# Nanobody substitutions at the interface with DDB_G0287875

The target was the PH domain-containing protein DDB_G0287875 from Dictyostelium discoideum.

Target sequence: SKGKSGWLLRKRPGRYDKLYSVSKADKYLRLYENEDTDNDPLYELSLENSIIELKQDLHLQLTLGNSERYIFTHESESEIVSWAQELQATMN

Starting nanobody, numbered sequentially along the chain: AVQLQASGGGFVQPGGSLRLSCAASGFLFYSKQMGWFRQAPGKEREFVSDIDSIGASIEYADSVKGRFTISRDNSKNTVYLQMNSLRAEDTATYYCARYEWRDDAFDIWGQGTQVTVSS

Here is the predicted structure of the unmutated complex.
Amino acid sequence: SKGKSGWLLRKRPGRYDKLYSVSKADKYLRLYENEDTDNDPLYELSLENSIIELKQDLHLQLTLGNSERYIFTHESESEIVSWAQELQATMN
Amino acid sequence: AVQLQASGGGFVQPGGSLRLSCAASGFLFYSKQMGWFRQAPGKEREFVSDIDSIGASIEYADSVKGRFTISRDNSKNTVYLQMNSLRAEDTATYYCARYEWRDDAFDIWGQGTQVTVSS
């Protein structure tokens, strides 16, 4: 995997949080408040032993090894598909 | 069986404080977003606060901002609501609930705990 950065929409009750998302070869998905990645991420998610599922309504379900679950989407179908492919490749 | 059990309600004078607890069982609590709601007699149930699975994203209803604090302890399968500077208008039955993203709705509800603010 070459890594990927970009915005994702994280599902919350009645809304989405817009998070700048960064995946790198270290098998972490980091979620930032904005594009200034010199700041600490709001979330640092280990992809080790995780499961990636792209649901039929174009929501990406990430289940971590510790069973924490995160739901993401994007306005662009091609972008959320690309994220699913990137995260799966990073875990392989 | 999936259960949510709220406790900590009671009678308190205006300006007082209460801490509500909601103990969860029968599901993977740390994977779920949780919320608090309240309902006064003759009124519709209203949103109070919600919290994501790790406490990094929190929302409050405008009417409680600055006075109420939601938190959770995943090691105890419990979500809390610290209620300070209570007012008569806060009198209600308070319910905790589990969020289900597929429906964008809260699907499992506790029985509630009564909070009464009166001088």

All structures and effects on binding described here were inferred by computation, and none was measured.

## CDR3 and CDR2 against the target's basic residues

The first step, D104R in CDR3, was computed to be strongly unfavorable relative to the starting nanobody. Binder D104 had lain against target K11, forming a salt bridge with it and a hydrogen bond to the backbone of target G14. With arginine, no reliable binding pose was predicted. The charge reversal probably turned an attraction to the lysine into a repulsion, and the starting design remained the parent sequence.

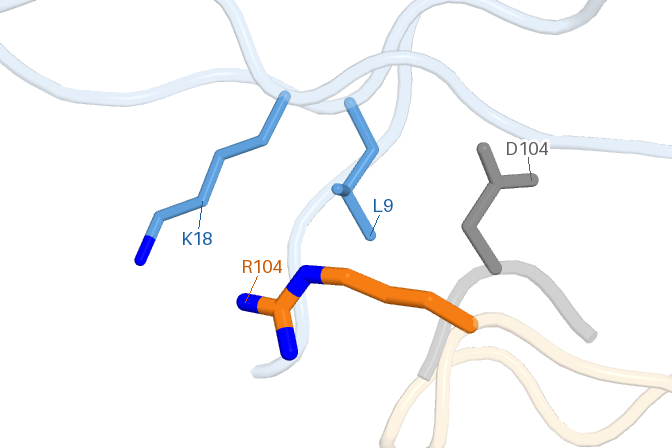
D104R with target L9 and K18, the old binder superimposed on the new pose; close-ups show the old side chain in gray, the new one in orange and target residues in blue. These views use one predicted model apiece and draw its polar contacts as dashes; the text follows the consensus of the predictions, so the two can differ.

E59D, in CDR2, was computed to be about neutral and was not carried forward. The glutamate had both packed against target R15 and paired with its charge. The shorter aspartate gave up the packing but formed salt bridges with target R12 and R15. Elsewhere, binder Y30 lost its packing against target S67, as did binder W101 against target K55. Either acid appeared to suit this arginine-rich surface.

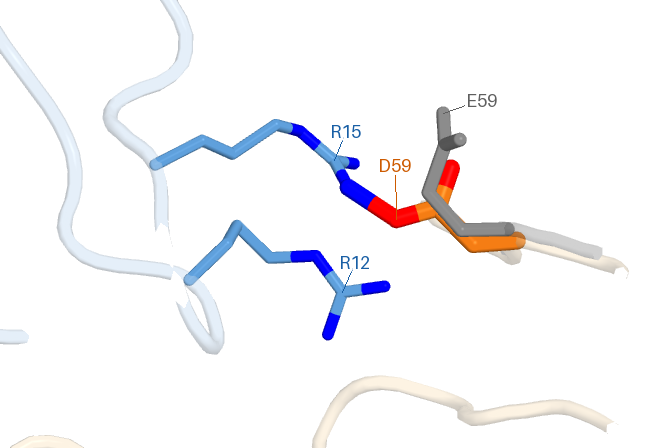
E59D with target R12 and R15.

For W101F, in CDR3, the computed effect was highly unfavorable, and tryptophan was retained. Its indole had rested on target K55, H59 and I71, whereas the phenylalanine variant could not be placed with confidence. The smaller ring may have been unable to span this patch, which suggested that aromatic character alone was insufficient.

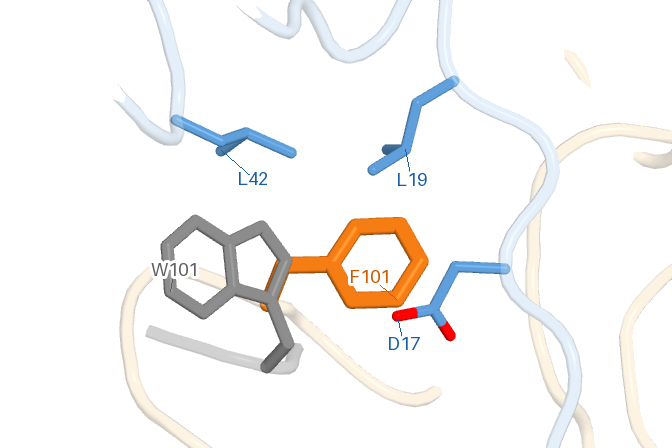
W101F with target D17, L19 and L42, the old binder overlaid on the new pose.

## CDR2 beside target R12 and Y43

The next substitution, I51V, was computed to be strongly unfavorable and was dropped. Binder I51 had only grazed target R12, yet shortening it left the complex without a dependable model. That marginal contact did not explain the result, although the isoleucine may have supported the shape of CDR2.

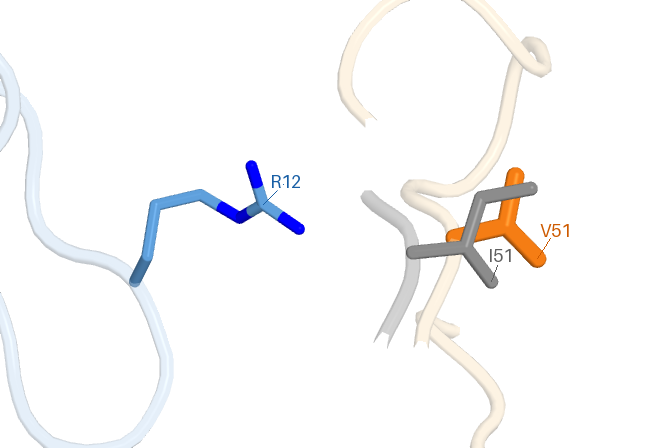
I51V with target R12.

A56T came out as very unfavorable in the computation, leaving the parent sequence unchanged. Binder A56 had sat against target Y43, and the threonine variant had no well-defined pose. One possible cause was the introduction of a hydroxyl group into a contact better suited to a nonpolar side chain.

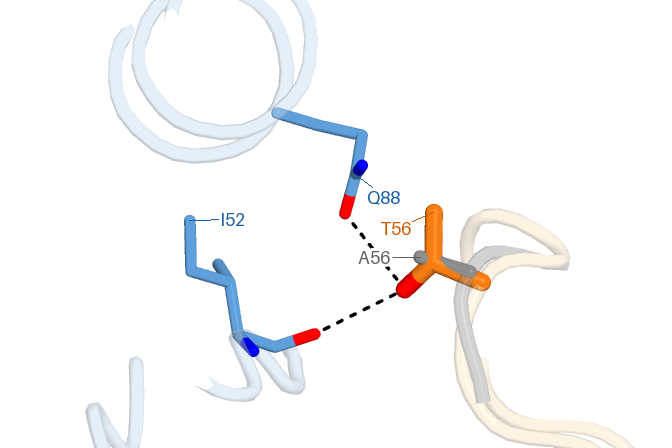
A56T with target I52 and Q88, the old binder superimposed on the new pose.

At the same position, A56V was computed to be favorable and became the parent sequence. Valine kept the contact with target Y43, while binder Q33 ceased to pack against target R12, so the contacts alone showed no clear gain. Valine and threonine are similar in size and both branch at the beta carbon. Their opposite outcomes therefore suggested that extra bulk was useful here provided it was nonpolar.

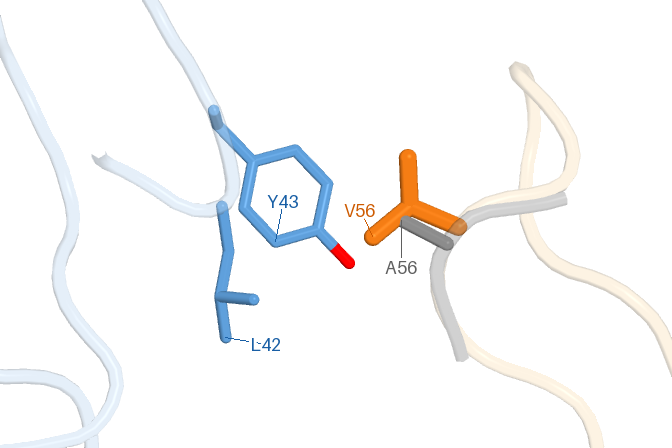
A56V with target L42 and Y43.

## CDR3 and CDR1 near target K55 and R69

R102K, in CDR3, was computed to be strongly unfavorable against the new parent sequence and was not kept. Binder R102 had lain close to the like charge of target K55, and with lysine the binding mode became uncertain. Both side chains are positive, and the contacts did not reveal why arginine was preferred.

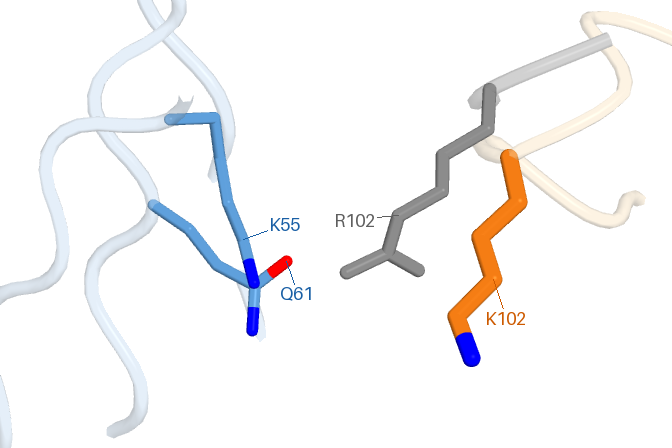
R102K with target K55 and Q61.

In CDR1, S31G had a large unfavorable computed effect, so serine stayed. It had made only glancing contact with target S67, E68 and R69, too little to explain why the glycine variant lacked a reliable pose. Glycine allows the backbone more freedom and may have loosened the loop.

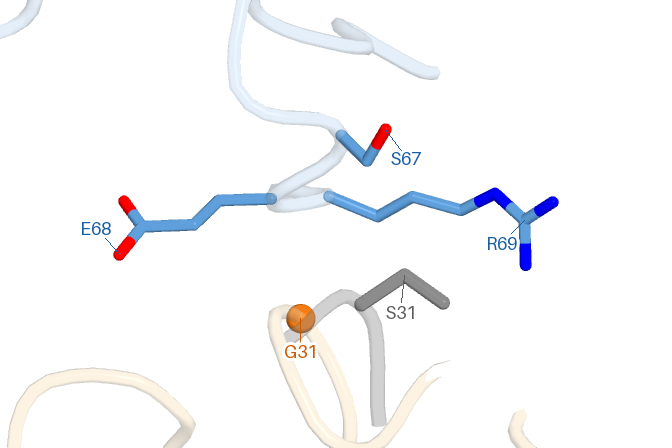
S31G with target S67, E68 and R69.

The neighboring substitution K32Y was computed to be favorable and joined A56V in the parent sequence. Binder K32 had held a positive charge near target R69. The uncharged tyrosine only brushed that arginine, and binder S31 gained a hydrogen bond to the backbone of target S67. The benefit more likely came from relieving repulsion and letting CDR1 settle than from packing by the new ring.

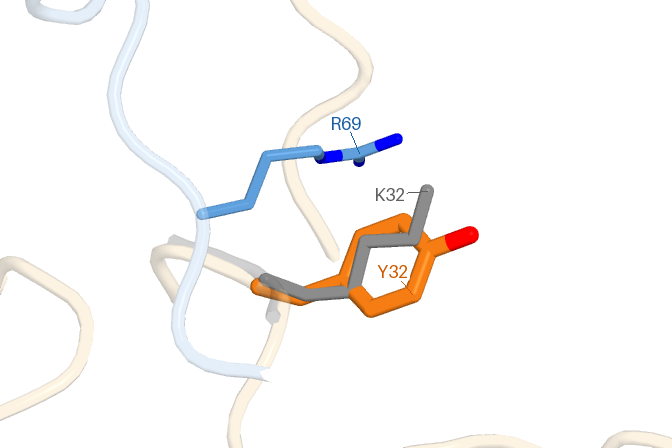
K32Y with target R69.

With Y30I, the computed effect was favorable, and the parent sequence became Y30I/K32Y/A56V. Before this step, binder Y30 had packed against target S67, whereas isoleucine contacted both S67 and E68. The compact, branched side chain may have fitted along this target strand more closely than the long aromatic one.

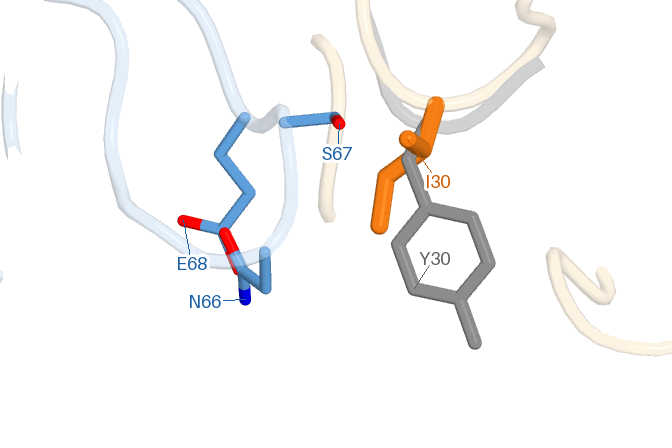
Y30I with target N66, S67 and E68.

## Packing around target Y43 and S67

I54Y, in CDR2, was computed to be unfavorable and was set aside. Binder I54 had packed against target Y43 and E68, and tyrosine kept the former while exchanging the latter for target L45. Binder D52 gained packing against target Y43, but binder D50 and V56 lost theirs against target P13 and L42, respectively. Binder R102 also came near the like charge of target R69. These scattered changes suggested that the larger ring shifted how the nanobody was seated.

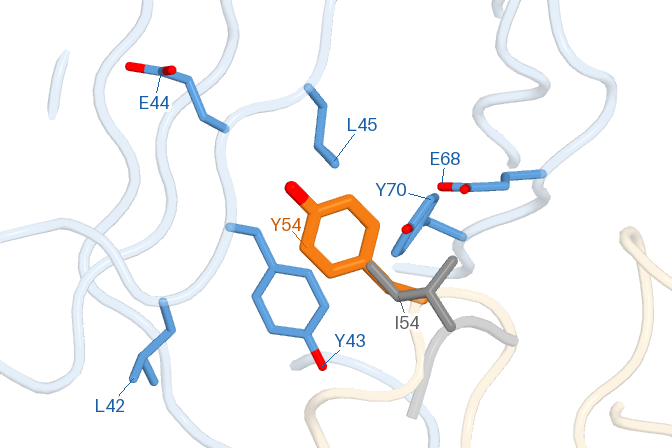
I54Y with target L42, Y43, E44, L45, E68 and Y70.

L28V, in CDR1, made essentially no computed difference, and the parent sequence kept leucine. Binder L28 had rested on target S67, which the shorter valine scarcely reached. This contact thus seemed to contribute little to predicted binding.

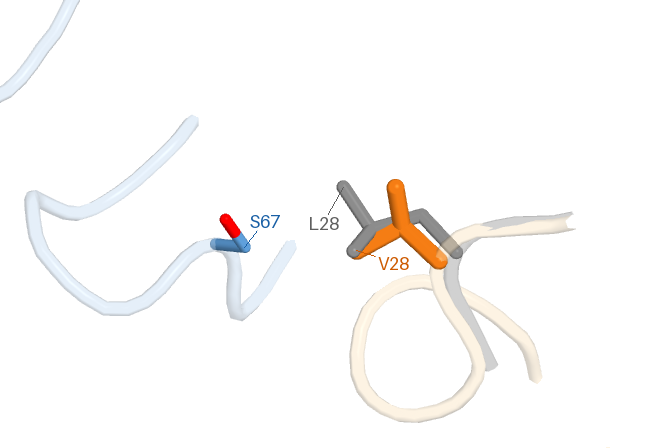
L28V with target S67.

## CDR2 and CDR3 facing target R12 and H59

The computation found D50W strongly unfavorable, and aspartate was retained. Binder D50 had formed a salt bridge with target R12 and lain against target P13. The tryptophan variant gave no trustworthy pose, plausibly because it both removed the charge pair and put a bulky ring in a space occupied by a small acid.

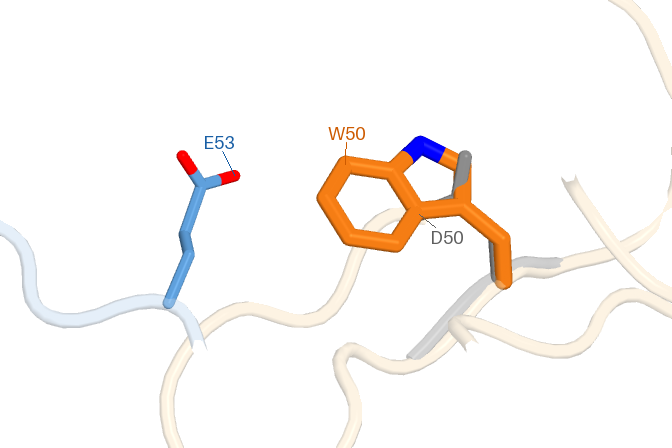
D50W with target E53, the old binder overlaid on the new pose.

W101M was computed to be highly unfavorable and was not adopted. Binder W101 had still covered target K55, H59 and I71 in the parent sequence, and with methionine no binding mode could be confidently assigned. Together with W101F, this suggested that the patch needed the broad, rigid indole, which neither a smaller ring nor a flexible hydrophobic chain replaced.

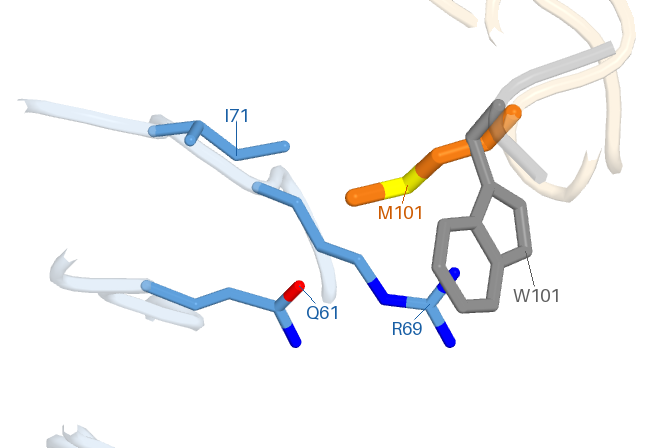
W101M with target Q61, R69 and I71.

## The interface as a whole

The best design of the series was Y30I/K32Y/A56V, computed to be far more favorable than the starting nanobody.

Final sequence: AVQLQASGGGFVQPGGSLRLSCAASGFLFISYQMGWFRQAPGKEREFVSDIDSIGVSIEYADSVKGRFTISRDNSKNTVYLQMNSLRAEDTATYYCARYEWRDDAFDIWGQGTQVTVSS

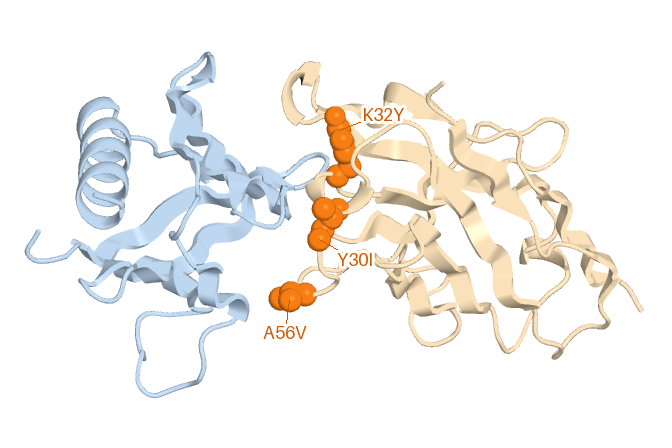
The whole final complex, with the target in pale blue, the binder in pale orange and the side chains changed by Y30I/K32Y/A56V as orange spheres.

The predictions favored a binder that met the target's basic stretch from R10 to R15 with acids. Binder D50 paired with target R12, D52 with R10, E59 with R15 and D104 with K11, and aspartate served about equally well at binder position 59. Around these pairs, binder Q33 and S57 supplied hydrogen bonds, and binder Y99 and F106 covered target P13. Those supporting residues and D52 were not varied.

The preferred packing residues on the binder were tryptophan at 101 against target K55, H59 and I71, isoleucine at 30 against target S67 and E68, and isoleucine at 54 and valine at 56 against target Y43. Near target R69, an uncharged tyrosine at binder position 32 was favored over lysine.

The predictions argued against a positive charge at binder position 104, large aromatics at 50 or 54, polar threonine at 56 and smaller side chains at 101. They also favored keeping binder S31, I51 and R102, where even modest substitutions carried large computed penalties that direct contacts did not explain.